# Fitting an antibody Fv to a Nocardiaceae SRPBCC family protein

A glutamate on a helix, with an aspartate beside it and a proline just upstream, marks this site on an SRPBCC family protein from Nocardiaceae. The binder facing it is an antibody Fv. Every structure and binding effect described here is computed, not measured.

Target sequence: MMYEVRVVKTIAAPIEDVFEWMTNSDNYRRVPGVFAARVLRPGTPPPQGPGAVREVVTAGMKLTERIVELDRPVLMRYRVLTSFPPMRHESGSMSFHAENGGTTVTWVSRFESTAPILTGLASRALGAAVAVGFRGVLRTAGKELGGAK

Starting design: VH: EVQLQESGPSLVKPSQTLSLTCSVTGDSITSNAYSWIRKFPGNKLEYMGYILNNNKNHYHPSLKSRISITRDTSKNQHYLQLSSVTTEDTATYYCANTSLEYWGEGTLVTVSA VL: DIVLTQSPATLSVTPGDSVSLSCRASQSVNEQVHWYQQKSHESPRLLIKYTTELLSGIPSRFSGSGSGTDFTLSINSVETEDFGMYFCQQRKIRLITFGGGTKLEIK

This is the structural model for those sequences.
Amino acid sequence: MMYEVRVVKTIAAPIEDVFEWMTNSDNYRRVPGVFAARVLRPGTPPPQGPGAVREVVTAGMKLTERIVELDRPVLMRYRVLTSFPPMRHESGSMSFHAENGGTTVTWVSRFESTAPILTGLASRALGAAVAVGFRGVLRTAGKELGGAK
Amino acid sequence: EVQLQESGPSLVKPSQTLSLTCSVTGDSITSNAYSWIRKFPGNKLEYMGYILNNNKNHYHPSLKSRISITRDTSKNQHYLQLSSVTTEDTATYYCANTSLEYWGEGTLVTVSA
Amino acid sequence: DIVLTQSPATLSVTPGDSVSLSCRASQSVNEQVHWYQQKSHESPRLLIKYTTELLSGIPSRFSGSGSGTDFTLSINSVETEDFGMYFCQQRKIRLITFGGGTKLEIK
Repeated sequence: MMYEVRVVKTIAAPIEDVFEWMTNSDNYRRVPGVFAARVLRPGTPPPQGPGAVREVVTAGMKLTERIVELDRPVLMRYRVLTSFPPMRHESGSMSFHAENGGTTVTWVSRFESTAPILTGLASRALGAAVAVGFRGVLRTAGKELGGAK
Repeated sequence: EVQLQESGPSLVKPSQTLSLTCSVTGDSITSNAYSWIRKFPGNKLEYMGYILNNNKNHYHPSLKSRISITRDTSKNQHYLQLSSVTTEDTATYYCANTSLEYWGEGTLVTVSA
Repeated sequence: DIVLTQSPATLSVTPGDSVSLSCRASQSVNEQVHWYQQKSHESPRLLIKYTTELLSGIPSRFSGSGSGTDFTLSINSVETEDFGMYFCQQRKIRLITFGGGTKLEIK
């Protein structure tokens, strides 16, 4: 059964800055709990346009993802190609909307665990870990862009 | 269609505060963020800063001690104040949205004794 | 700071010529170079956003290209209305900078 993670945060910065921060995986290296973030294959346009393949390694997850669509500054779509823990990834997106308070980011990912047993429980545990990761990235973006200190 | 218009004095004496108004039509300033840019004699453009639709702002570091960008939502206007001006602040001042797609007509401000 | 270096400073051409204007960034700007035209006594006019996206109403003789640090604005068959100043601009993490400009003038 597909599990959906949906995280929403408003960041006090112009949409152009928020979009650039969130879609550049180099910034993820500064997120607590992220051990590696790098471009494995550049996209068109390089480095991180559509077709780019990126790797992200955290304490609980290692994944590669391909950028599918980049509609600046409002939408990025991606797809997870490989992961540990293993998953069947249906879709991922970040959408951006300028509104009162800055820029609201909506980050959605749909997937299921491919664990051979306890698949439902594994998908929920994976979803919880993904949600923590998304919130961590968004918190770091908010600190760096909003000038909170 | 979004339109922006700068207004304010064209002549300011050194050490005074430069004060400009940007009037916005065709959009509500509560829906977007707006910027100030200036062009010096010799065609050098400098981005000065922005104000968000929640009154938070960000300024160019070289101007941070002298600049204030504010707004009045009831008048659909935002404002630039630059204190302690010198002749080096003589420039054409523009307001624009943050994508820098929509610009005002610009207003020349001369700082002279 | 990201410095944008435009070259040449002045480009003298005859209407009908095709030209290329260069913008070089001091570090990678992730395809976020935008191009503006400014004629005498006018505000800057955005021509191209995100390196290649031509704005509505801009003639198709204008095009943009480039990646990394090297960016180009091309004008195919310059018309008399195209003479003026051209600026490149980048946006990276709350920091917007402009190039020094290229003056396109009649030979």

Binder residues carry H: for the heavy chain or L: for the light chain, and target residues have no prefix. Numbering runs sequentially along each chain. Each variant is built on the baseline, the best design so far, and compared with it.

At the start, CDR-H3 and CDR-L3 meet the acidic pair E16 and D17. CDR-H2 lies along A12, A13 and P14 and reaches N100, while the light chain also covers E20, W21, P47, R72 and L145.

## H:N53→Y + L:Q32→V + L:Y50→K

What happens when three CDRs change at once? The variant is predicted to impair binding severely.

In the baseline, H:N53 rests against N100, L:Q32 hydrogen-bonds to E20, and L:Y50 lies against R72. Valine cannot make that hydrogen bond, and lysine may repel the arginine. These are inferences, since the variant has no reliable placement on the target.

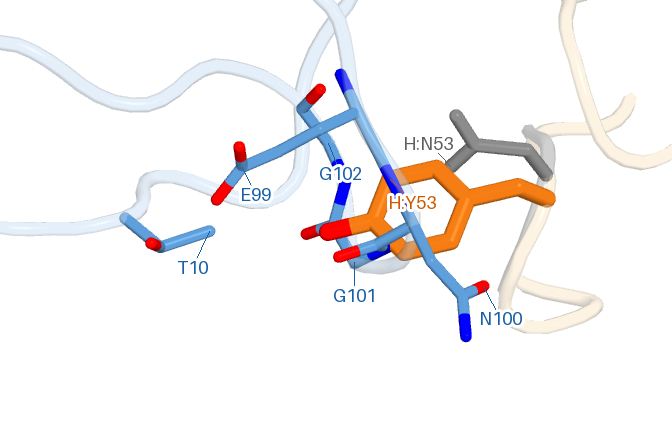
H:N53→Y is overlaid on the baseline pose near E99, N100 and G101, with the old side chain gray, the new one orange and target residues blue. Dashes in these pictures mark polar contacts in a single prediction; the text follows the consensus of the predictions, so the two can differ.

## H:Y50→H + L:R91→N

How do two smaller polar side chains fare? By the model, this variant is far less likely to bind.

H:Y50 normally touches P14, and L:R91 forms salt bridges with E16 and D17. The new contacts cannot be established. Removing a positive charge from an acidic patch is a plausible cost, though the smaller ring beside P14 may contribute.

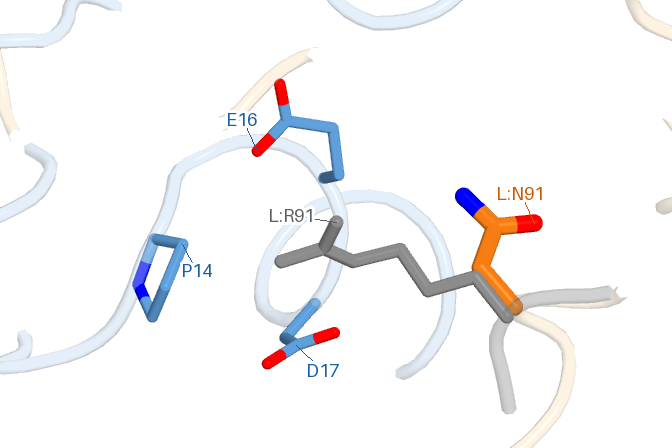
L:R91→N is overlaid on the baseline pose beside P14, E16 and D17.

## H:T98→G + L:Q32→L + L:Y50→F

What comes of removing three polar groups? Binding is predicted to be greatly impaired.

Glycine lacks the hydroxyl that H:T98 can offer E16, and leucine cannot reproduce the hydrogen bond from L:Q32 to E20. Phenylalanine keeps a ring for R72 but drops its hydroxyl. Lost hydrogen bonding may be responsible, although no dependable pose confirms it.

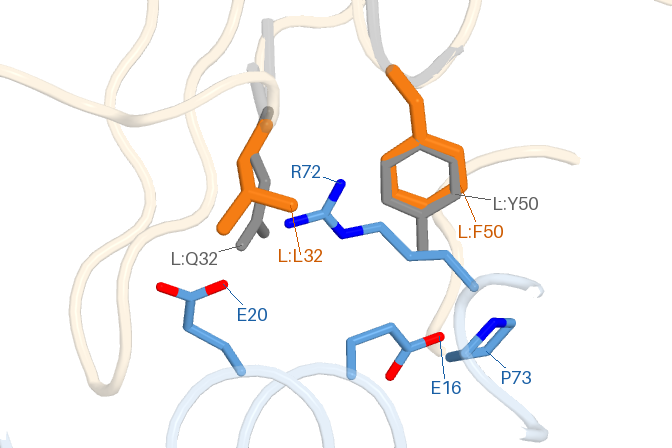
L:Y50→F and L:Q32→L are overlaid on the baseline pose near E16, E20 and R72.

## H:S99→D + L:R91→H

How does a shift of charge in both CDR3 loops play out? The model makes binding much less likely.

The baseline holds E16 through a backbone hydrogen bond from H:S99 and a salt bridge from L:R91. The variant's geometry is uncertain, but adding a carboxylate while swapping arginine for a mostly neutral histidine probably suits this acidic surface poorly.

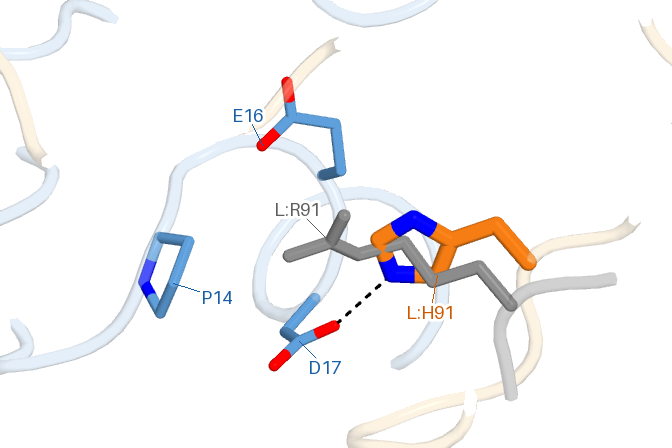
L:R91→H is shown with P14, E16 and D17.

## H:L52→W + H:N53→Y

What do two aromatic rings do in CDR-H2? They are predicted to impair binding sharply.

H:L52 fits against A12, A13 and P14, with H:N53 next to N100. Large rings may crowd these target loops, though the model finds no convincing arrangement in which to check this.

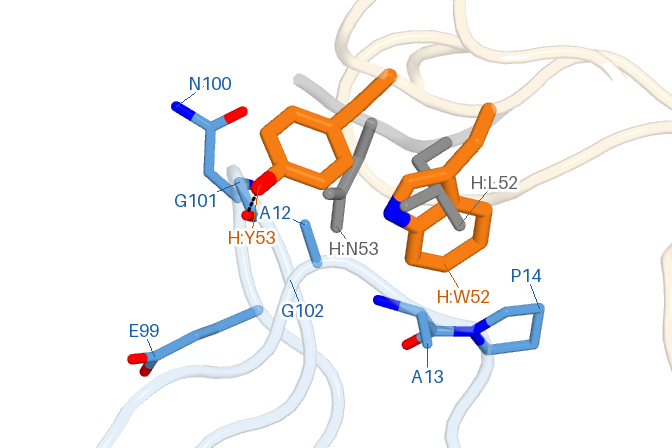
H:L52→W and H:N53→Y are shown with A12, A13, P14 and N100.

## H:T30→G + H:S99→T + L:Y50→I

What follows from a glycine and two β-branched residues? This variant is far less likely to bind, by the model.

H:T30 only grazes N100 in the baseline, whereas H:S99 bonds to E16 and L:Y50 meets R72. No trustworthy pose emerges for the replacements. Branching could disturb the backbone near E16, and isoleucine offers arginine no flat face, but the effects cannot be separated.

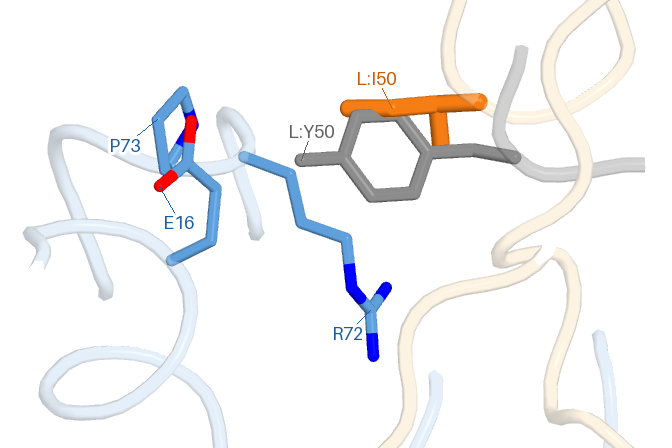
L:Y50→I is shown with E16, R72 and P73.

## H:N53→G + L:R94→G

What if two side chains are removed altogether? The pair is predicted to improve binding, and this variant becomes the baseline.

H:G53 only brushes N100, where asparagine sat more closely. L:R94 gives up its hydrogen bond to the E144 backbone and its contact with L145, leaving a glycine that skims D17. However, the pose shifts: H:N54 gains a backbone-to-backbone hydrogen bond with N100, H:S99 settles against E16, and L:E31 reaches P47. The extra room or flexibility may allow this new fit, though neither glycine can take the credit alone.

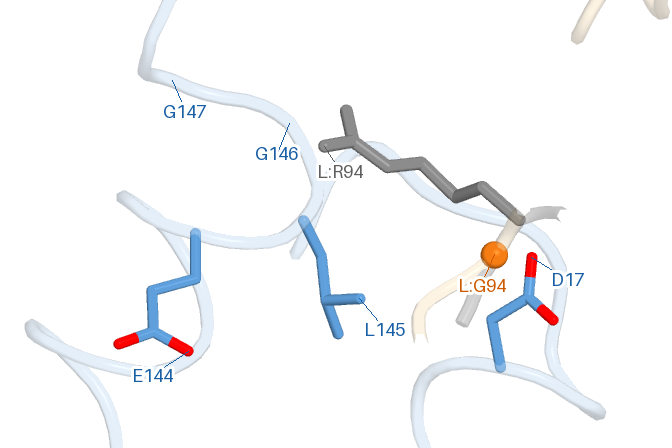
L:R94→G is shown with D17, E144 and L145.

## H:T98→H + L:R91→V + L:G94→N

How does the design respond to reworked CDR3 loops? These mutations are predicted to impair binding.

H:H98 still touches P14 but hydrogen-bonds to D17 instead of E16. L:V91 makes no lasting contact, so the arginine's salt bridges disappear. L:N94 bonds to the L145 backbone and L:I93 gains contact with E144, yet the backbone bonds from H:N54 to N100 and H:S99 to E16 are lost. The gains apparently fail to cover the losses.

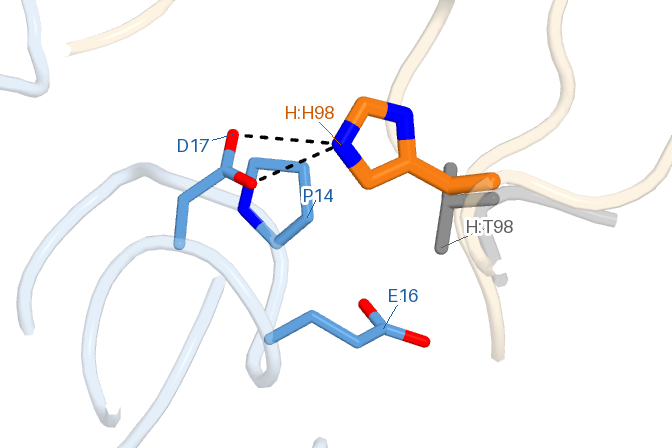
H:T98→H is shown with P14, E16 and D17.

## H:L52→T + H:G53→V + L:Y50→W

What about β-branching in CDR-H2 and a larger ring in CDR-L2? Binding becomes much less likely in the model.

In the baseline, H:L52 covers A12 and A13, H:G53 sits lightly by N100, and L:Y50 contacts E20 and R72. The variant cannot be placed with confidence. Threonine offers the alanines less nonpolar surface, while valine and tryptophan may need more room than is available.

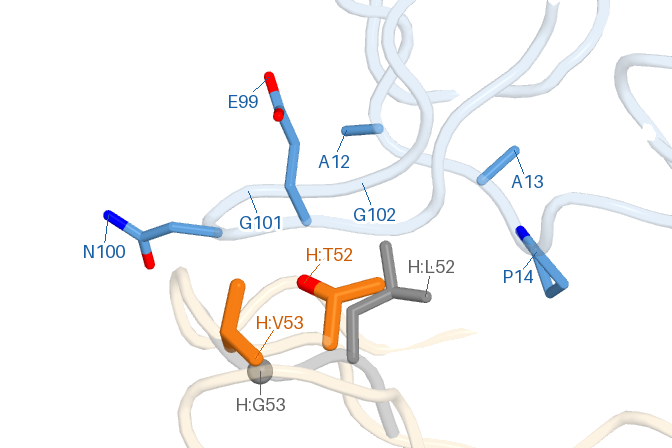
H:L52→T and H:G53→V are shown with A12, A13, N100 and G102.

## H:Y50→G + H:S99→Y + L:Y50→V

What results when two tyrosines go and another appears in CDR-H3? The combination is predicted to impair binding heavily.

It removes the rings that meet P14 on the heavy side and E20 and R72 on the light side. It also puts bulk where H:S99 approaches E16. Any of these could matter, and the new contacts remain unresolved.

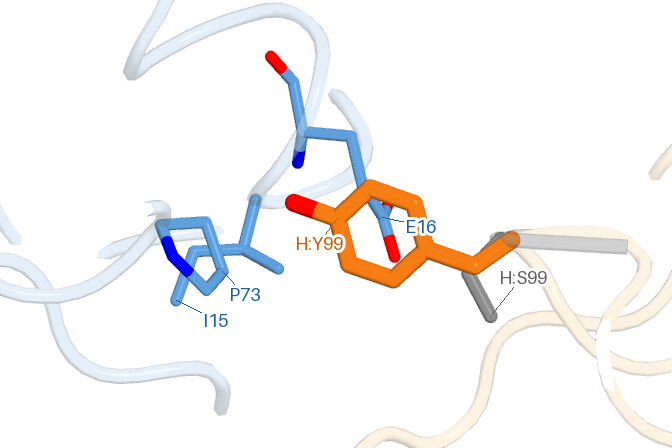
H:S99→Y is overlaid on the baseline pose near I15, E16 and P73.

## H:N32→T + L:Q32→M + L:G94→Y

What is the effect of replacing two amides and a glycine? By the model, the variant is much less likely to bind.

Beforehand, H:N32 and L:G94 make only glancing contact with A98 and D17 respectively, and L:Q32 leans on E20. Tyrosine might obstruct the shifted pose, and methionine is a less polar neighbour for E20. Without a reliable structure, both ideas stay tentative.

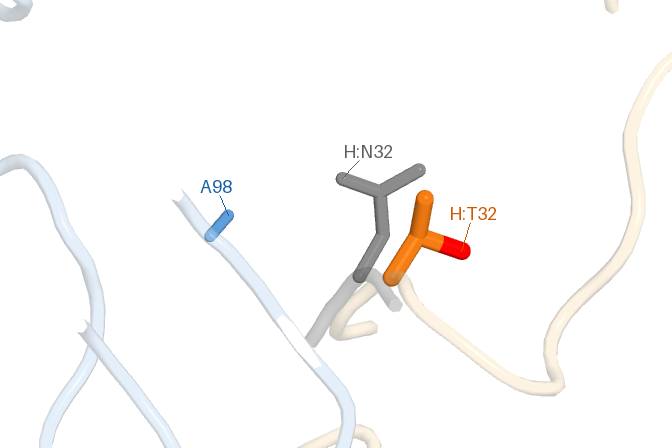
H:N32→T is overlaid on the baseline pose beside A98.

## H:N57→T + L:Q32→N

Where do two modest polar swaps lead? Predicted binding is essentially unchanged, and the baseline stays.

H:T57 just reaches A148, whereas the asparagine has no stable contact. The shorter L:N32 draws back to the edge of E20. Close contact there seems dispensable, at least with an amide retained.

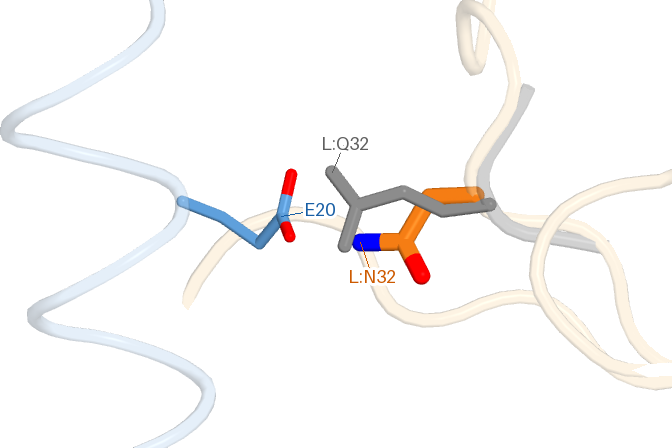
L:Q32→N is shown with E20.

## H:T98→S + L:E31→Q + L:Q32→N

How does the same shortening behave alongside two other conservative mutations? The variant is more likely to bind, by the model, and all three join the baseline.

H:S98 keeps the hydrogen bond to E16 while giving up threonine's contact with P14. Where L:E31 lies against P46 and P47, L:Q31 hydrogen-bonds to the P46 backbone, as an amide can donate to a carbonyl and a carboxylate cannot. L:N32 again only grazes E20, and H:K64 gains a bond to the K149 backbone. Since L:Q32→N also appears in the neutral variant, the other two mutations are the likelier contributors.

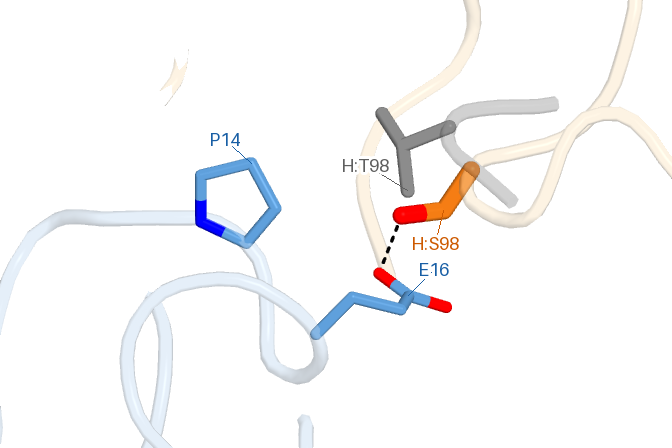
H:T98→S is shown with P14 and E16.

## H:H58→N + L:T51→V + L:K92→H

What do mutations around the rim of the interface do? Together they are predicted to improve binding, and all are carried forward.

H:H58 touches A148 and bonds to its backbone, while H:N58 merely brushes L145 and G147. Neither light-chain position holds the target before or after. Elsewhere, H:G53 gains a backbone-to-backbone bond with N100, H:L52 reaches G102 and L:Q31 meets P47. H:K64 loses its bond to K149, and L:R91 no longer rests against E16. The binder may be settling toward the N100 loop, but the mutated residues' own contacts do not explain the gain.

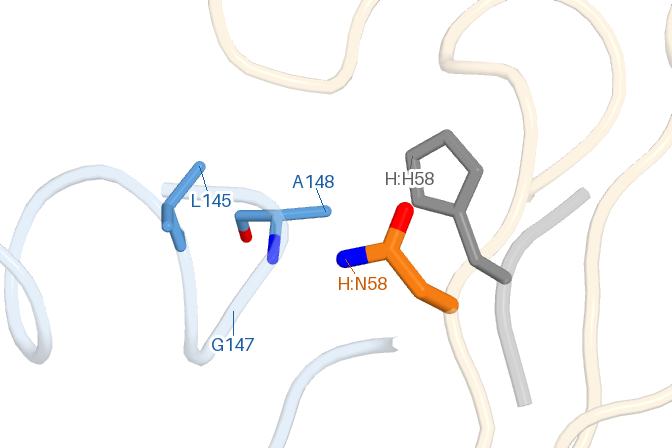
H:H58→N is shown with L145, G147 and A148.

## The resulting design

This last baseline is the best design overall and, by the model, is far more likely to bind than the start, with a confidently predicted interface. It carries H:N53→G + H:H58→N + H:T98→S + L:E31→Q + L:Q32→N + L:T51→V + L:K92→H + L:R94→G.

Final design: VH: EVQLQESGPSLVKPSQTLSLTCSVTGDSITSNAYSWIRKFPGNKLEYMGYILGNNKNNYHPSLKSRISITRDTSKNQHYLQLSSVTTEDTATYYCANSSLEYWGEGTLVTVSA VL: DIVLTQSPATLSVTPGDSVSLSCRASQSVNQNVHWYQQKSHESPRLLIKYVTELLSGIPSRFSGSGSGTDFTLSINSVETEDFGMYFCQQRHIGLITFGGGTKLEIK

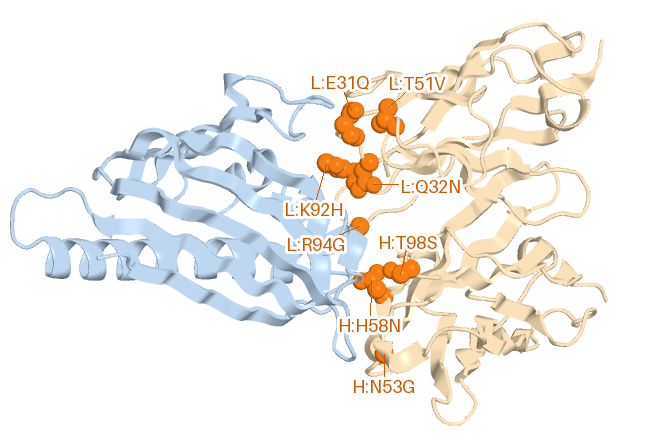
The final complex shows the target in pale blue and the binder in pale orange, with side chains that differ from the start as orange spheres.

## What this target wants from a binder

Every variant combines mutations, so preferences at single positions are inferred. At the acidic helix, the predictions favor positive charge and small hydroxyl residues: L:R91 pairs with D17, H:S98 hydrogen-bonds to E16, and H:S99 fits beside it.

Around that centre, they favor keeping H:Y50 on P14, L:Y50 against E20 and R72, and the nonpolar H:L52 over A12 and A13. L:I93 contacts W21 but is never varied.

At the N100 loop, the modelled hold comes largely from backbone hydrogen bonds made by H:T30, H:G53 and H:N54. Glycine is favored at H:53, together with glycine at L:94. In CDR-L1, the predictions lean toward neutral amides, with glutamine at L:31 for the P46 backbone and asparagine or glutamine at L:32 near E20.

They argue against removing the charge at L:91, replacing either of those tyrosines, enlarging H:52, H:53 or H:99, and putting a hydrophobic side chain at L:32.